The binder, a nanobody, covers a surface of helices and proline-rich loop on a DUF2769 domain-containing protein from Methanosarcinales. Nothing here is measured experimentally: structures and binding effects alike are computed predictions.

Target sequence: MPVEDTKDNLNICMDYCGTCPSLPFPTNPMLFCARGSSPEKIEKKGCKCPTCPVHEKHKLKGFYFCDSGKAP

Starting nanobody: QVQLQESGGGLVQAGGSLRLSCAASGTIDDTTLMGWYRQAPGKEREFVATITYRGGTRYADSVKGRFTISRDNAKNTVYLQMNSLKPEDTAVYYCAVLEVGVGPHYRNYLYWGQGTQVTVSS

Co-folded model of the target and the binder:
Amino acid sequence: MPVEDTKDNLNICMDYCGTCPSLPFPTNPMLFCARGSSPEKIEKKGCKCPTCPVHEKHKLKGFYFCDSGKAP
Amino acid sequence: QVQLQESGGGLVQAGGSLRLSCAASGTIDDTTLMGWYRQAPGKEREFVATITYRGGTRYADSVKGRFTISRDNAKNTVYLQMNSLKPEDTAVYYCAVLEVGVGPHYRNYLYWGQGTQVTVSS
Repeated sequence: MPVEDTKDNLNICMDYCGTCPSLPFPTNPMLFCARGSSPEKIEKKGCKCPTCPVHEKHKLKGFYFCDSGKAP
Repeated sequence: QVQLQESGGGLVQAGGSLRLSCAASGTIDDTTLMGWYRQAPGKEREFVATITYRGGTRYADSVKGRFTISRDNAKNTVYLQMNSLKPEDTAVYYCAVLEVGVGPHYRNYLYWGQGTQVTVSS
């Protein structure tokens, strides 16, 4: 099931991707698993997706949606 | 529209401390990321620290353990406490605010302050 673009999911995202060592600058669009990848190059320094409640709820596969884009 | 006013920069000797402040005009939403970036002459603007509305923090490796970001949501103000300053910390420090929109018509807005100079002498 696709990740919904909701305020609740964005608030969760702020606590996980928002504190992620790989978070790009500028930090657009946030909520990458629902909205798509960052236009910025991602320096992969670790990922918080394995511990993210949204990732777990939707049983997402993969990491670094800031780089790869929307989760299927 | 958010406008940002930095303060607290100046000249300090190595090992010293400074505290930067950045006051944001208007109402800041709870999906807002606030932070500090810096730019030394001849270099690209680089990330220093960010803080989420709920207080989650992220720091550049070069400043971890020396700098502390905090925010006062009631005052729409973000702070950067800079300790154990080194000459390589010399830069213009910019406050940044990212408002992250919600919903299918979301719009994200990135605002920058005008910058405050920090100079660390040896």

Numbering runs sequentially along each chain, with no antibody scheme. Each mutant is made from, and compared with, the template, meaning the best design so far. All substitutions are in the binder.

Problem: What happens to predicted affinity when G56H/V100M/V102D/G103Y is introduced?

Solution: It falls, and no reliable pose emerges. In the template, CDR3 residues V100 and V102 rest against target L10/M30 and K7 respectively, while G103 and CDR2's G56 only graze the target. Added bulk or charge may disturb this fit, but the four effects cannot be separated.

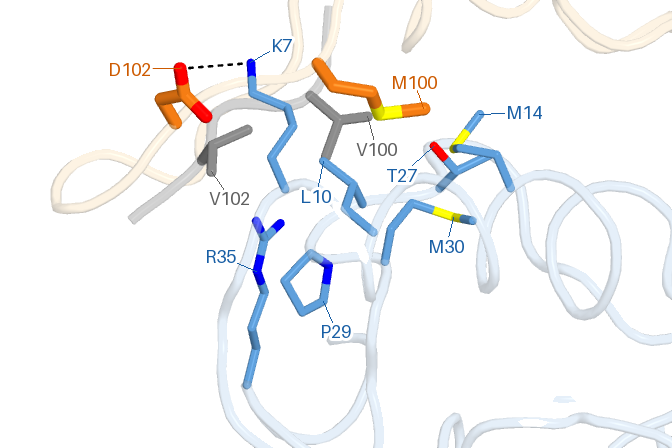
V100M and V102D near target K7, L10 and M30, with old side chains gray, new ones orange and target residues blue. Here and below, any dashes link polar atoms that lie close in one sampled model; the text goes by what most predictions agree on, which may be fewer bonds.

Problem: Indicate whether T32N raises, lowers or preserves predicted binding.

Solution: It roughly preserves it. Either small polar side chain at this CDR1 position just brushes target M14, so little seems to depend on it. The template stays.

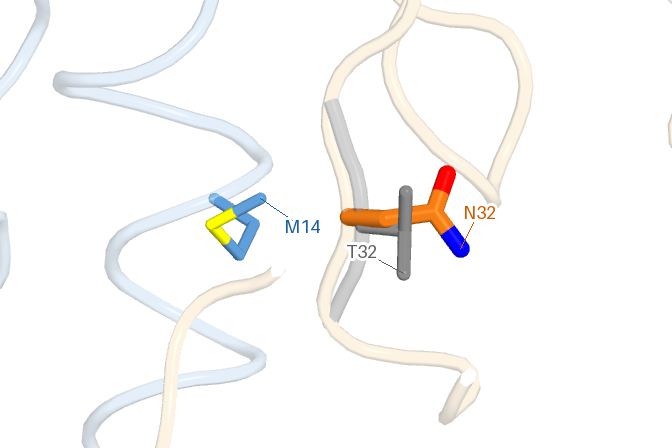
T32N beside target M14.

Problem: Does L110Y reduce the binder's modelled hold on the target?

Solution: No, the hold becomes much firmer. Leucine at this CDR3 position hardly reaches target P26. Tyrosine lies against F25 and P26 and hydrogen-bonds to the T27 backbone, so it probably suits this loop by offering both a ring and a polar tip. Although binder R58 loses its backbone bond to target C20, this mutant becomes the template.

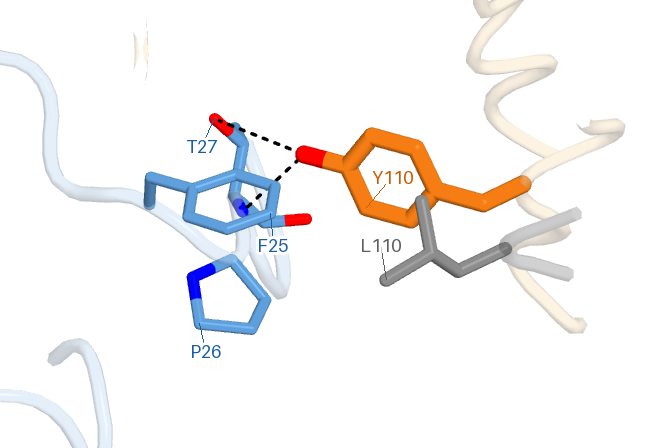
L110Y with target F25, P26 and T27.

Problem: Is predicted binding lower or higher after G56V?

Solution: Lower. Glycine only skims target T19, whereas valine touches D15 and T19. Binder T52 and R54 also gain hydrogen bonds, while R58 loses contact with target L23. These mostly added contacts do not explain the decline.

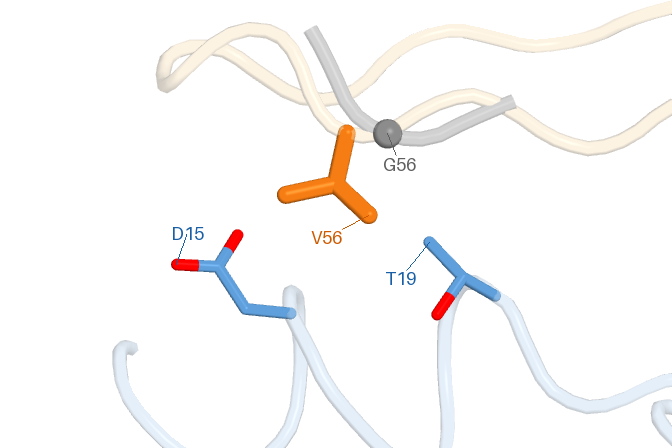
G56V with target D15 and T19.

Problem: Comment on whether T32S/L98Y/N108T/Y110L favors or disfavors modelled binding.

Solution: It disfavors it. In CDR3, Y98 extends leucine's contact with target T27 across F25 to N28. However, T108 lacks asparagine's hydrogen bonds to N28 and the P29 backbone, and L110 keeps only P26. Those losses plausibly outweigh the gain; position 32 remains peripheral.

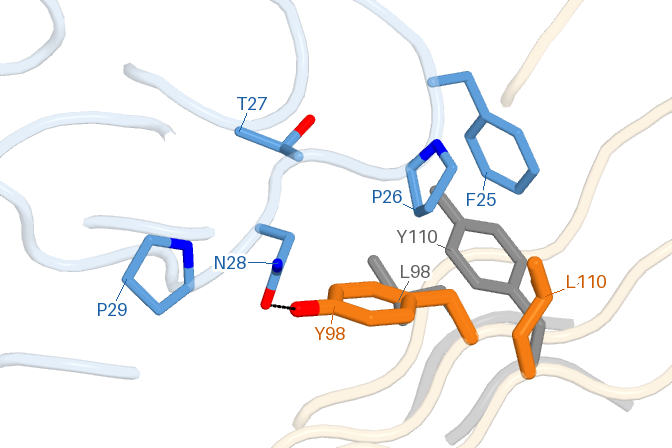
L98Y and Y110L along target residues F25 to P29.

Problem: Rate T52D/R54F/G56Y for its expected effect on binding.

Solution: Very harmful, most likely, with no dependable pose. All three CDR2 positions touch the target lightly in the template, T52 and R54 near D15. Adding a negative charge and removing a positive one beside that aspartate could be repulsive, though neither change is tested alone.

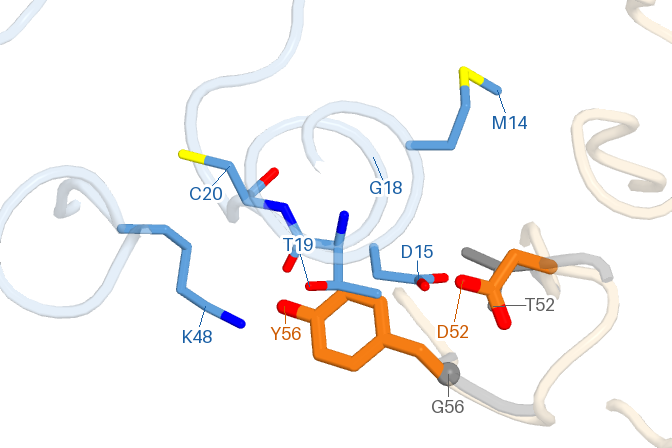
G56Y and T52D, laid onto the template's pose, near target M14, D15, G18 and T19.

Problem: What happens to computed affinity with L98M/V100L/V102I/Y110F?

Solution: It falls sharply. The first three CDR3 replacements keep their target partners: T27, L10/M14/M30 and K7 respectively. F110 retains F25 but loses P26 and, lacking a hydroxyl, the bond to T27. That is the visible loss, although larger side chains at 100 and 102 may also fit less well.

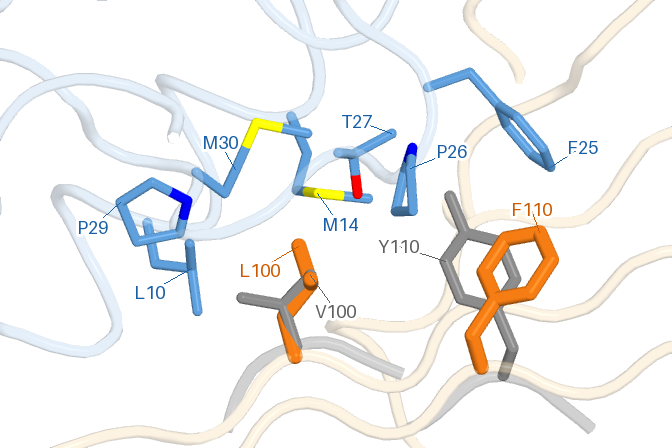
V100L and Y110F with target L10, M14, F25, P26, T27 and M30.

Problem: Indicate whether D30S/T31V/G101V/Y106R raises, lowers or preserves modelled binding.

Solution: It lowers it. In CDR1, position 30 stays marginal and V31 adds target K7 to its L10 contact. In CDR3, V101 keeps the backbone bond to target R35. Y106, however, lies against P29 and R35, whereas arginine scarcely reaches R35. Losing the ring and bringing like charges together may account for the decline.

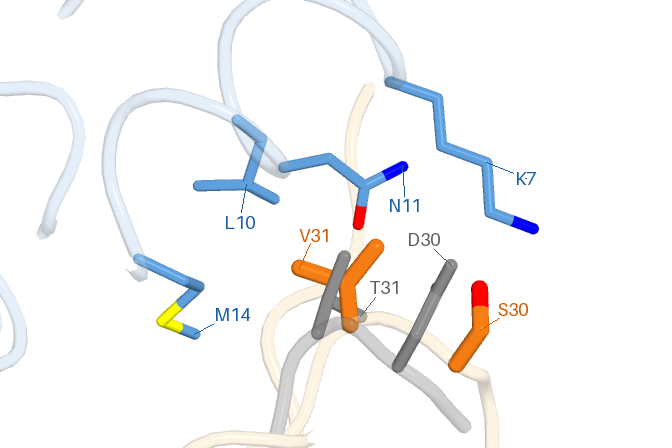
T31V and D30S near target K7, L10 and N11.

Problem: Does T31S/G56V/R58I weaken the predicted hold?

Solution: Yes, greatly, and the pose becomes uncertain. In the template, T31 meets target L10 and CDR2's R58 lies along T19, C20 and L23. G56V is already unfavorable alone on this template, but the contacts cannot show why the combination fares so poorly.

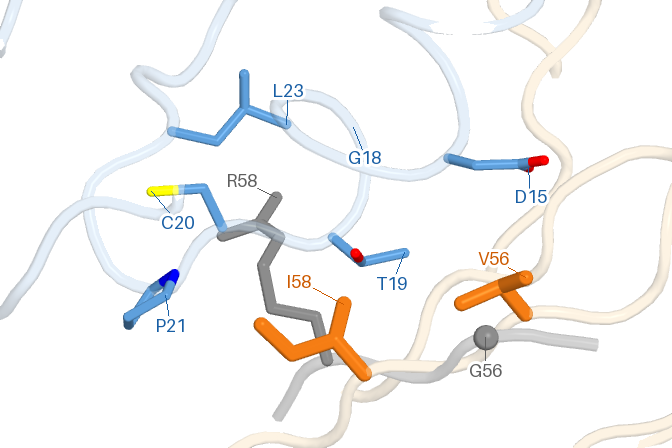
R58I and G56V near target D15, T19, C20 and L23.

Problem: Is computed binding lower or higher after T31K/T32S/R54Y/Y110S?

Solution: Much lower, without a trustworthy pose. Serine is too small to reproduce Y110's contacts with the target loop, and K31 brings positive charge near target K7. Either could contribute, as could removing R54's charge near D15.

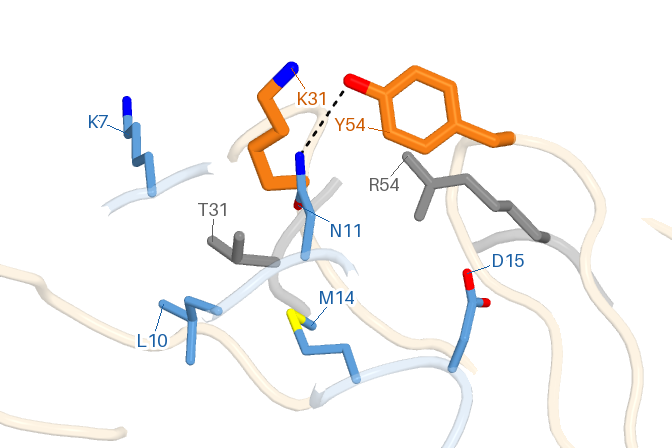
T31K and R54Y near target K7, L10, N11 and D15.

Problem: Comment on whether T32S favors or disfavors predicted binding.

Solution: It does neither appreciably. Serine, like threonine and asparagine, merely grazes target M14, and small contact shifts at binder R58 and V100 have little net effect. The template is unchanged.

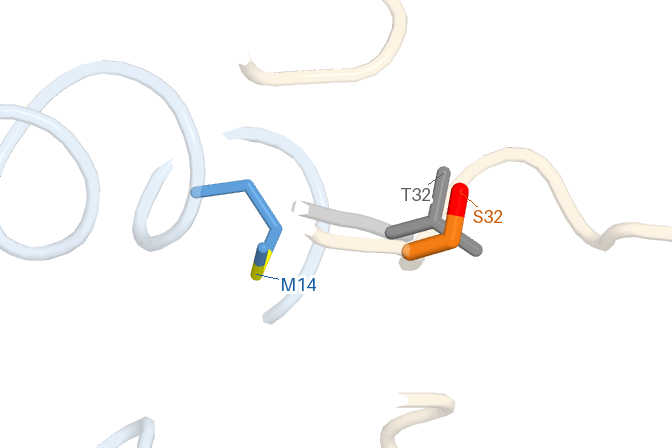
T32S beside target M14.

Problem: Rate T52S/G56Y/R58I for its expected effect on binding.

Solution: Beneficial, most likely. S52 hydrogen-bonds to target D15, which threonine only brushes, and Y56 reaches D15 and Y16. I58 keeps T19 and C20 while trading L23 for P21, a nonpolar neighbor suited to isoleucine. Binder R54 also gains a bond to the N11 backbone. Credit belongs to the set, which becomes the template.

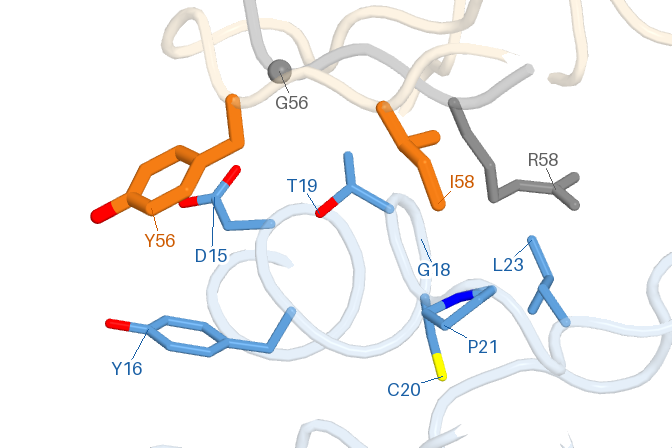
R58I and G56Y with target D15, Y16, T19, C20 and P21.

Problem: What happens to predicted affinity when D29I is introduced?

Solution: It falls. In CDR1, D29 forms a salt bridge with target K7, while isoleucine finds no stable partner. Binder T31 also loses contact with K7, and R54 its bond to N11. This single substitution suggests that the charge pair helps anchor CDR1.

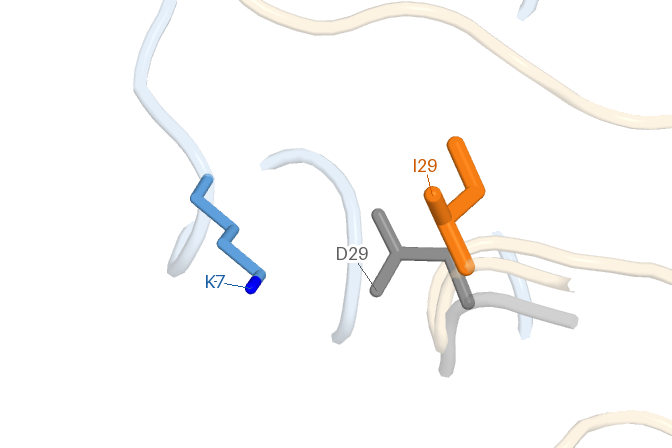
D29I beside target K7.

Problem: Indicate whether T31S/T32S/Y56V/L98Y raises, lowers or preserves computed binding.

Solution: It raises it, and all four substitutions enter the template. S31 keeps target L10 and adds hydrogen bonds to K7 and N11. V56 trades Y16 for T19, and S32 stays peripheral. Where leucine touches T27, Y98 meets P26 and M30 and hydrogen-bonds to the T27 and N28 backbone and the N28 side chain. Framework residues Y37 and F47 engage target P24.

These gains apparently outweigh Y110's loss of F25 and its T27 bond. Context matters: S31, V56 and I58 fare badly together on an earlier template, yet coexist here.

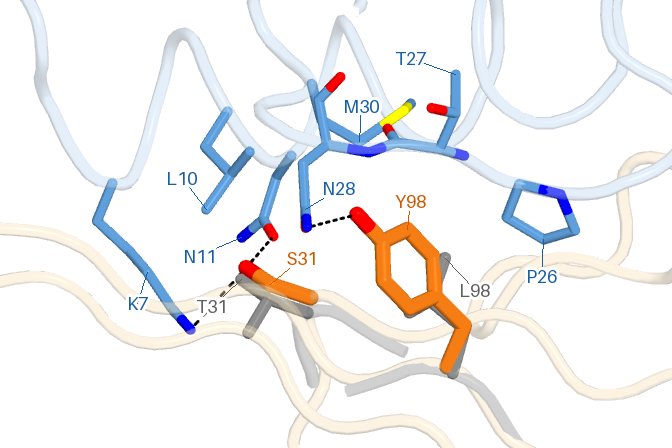
L98Y and T31S with target K7, L10, N11, P26, T27, N28 and M30.

Problem: Does S52K/R54Y/Y98H/Y110I reduce the modelled hold?

Solution: Yes, severely, leaving no reliable pose. The template grips target D15 through S52's hydrogen bond and R54's salt bridge, and the target loop through Y98 and Y110. Lysine could in principle pair with D15 but may be too long here. With both patches altered, no single cause stands out.

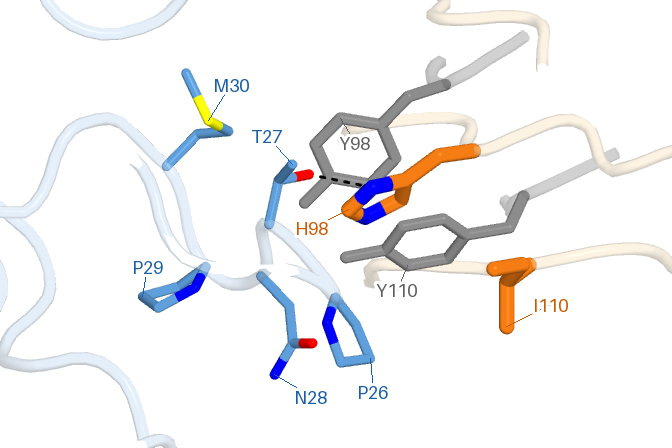
Y98H and Y110I along target residues P26 to M30.

Problem: Is predicted binding lower or higher after S31V/S32N/Y98L/Y110H?

Solution: Far lower. V31 touches target K7, L10 and M14 but cannot make serine's hydrogen bonds, while N32 still only grazes M14. L98 contacts T27 and M30 without tyrosine's bonds, and the framework loses P24. H110 trades P26 for F25 and bonds to T27, seemingly too little to offset the lost polar contacts.

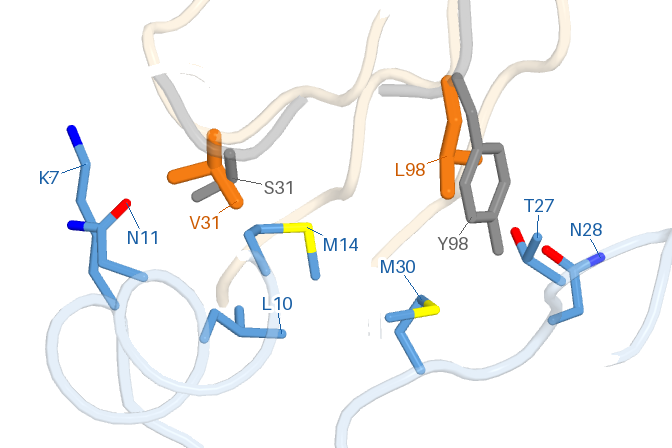
Y98L and S31V with target K7, L10, N11, T27, N28 and M30.

The best design overall carries T31S/T32S/T52S/G56V/R58I/L98Y/L110Y. It has a confidently modelled interface and is predicted to bind far better than the starting nanobody.

Final sequence: QVQLQESGGGLVQAGGSLRLSCAASGTIDDSSLMGWYRQAPGKEREFVATISYRGVTIYADSVKGRFTISRDNAKNTVYLQMNSLKPEDTAVYYCAVYEVGVGPHYRNYYYWGQGTQVTVSS

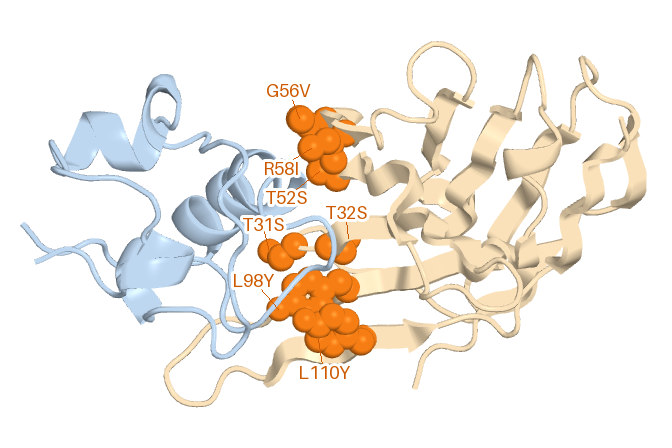
The final complex, with the target pale blue, the binder pale orange and side chains that differ from the start as orange spheres.

Along the target's helical face, the predictions favor charge pairs and compact hydrogen-bonding side chains: binder D29 and D30 opposite K7, S31 at K7 and N11, and S52 and R54 at D15. Nonpolar contact comes from binder V100 and V102 around target L10, and I58 against T19 to P21. Position 32 tolerates each small polar residue tried, while the preference at 56 depends on its surroundings.

At the target loop from P24 to M30, the predictions favor aromatic rings with polar tips. Tyrosine at binder position 110 is the clearest individual gain, joined by Y98, Y106, the hydrogen bonds of N108, and framework Y37, F47 and W112.

The predictions argue against removing D29's charge and, less directly because the evidence comes from combined substitutions, against replacing the tyrosines at 98, 106 and 110, enlarging V100 and V102, or placing like charges opposite target K7, D15 or R35. Extra contacts alone do not guarantee better predicted binding.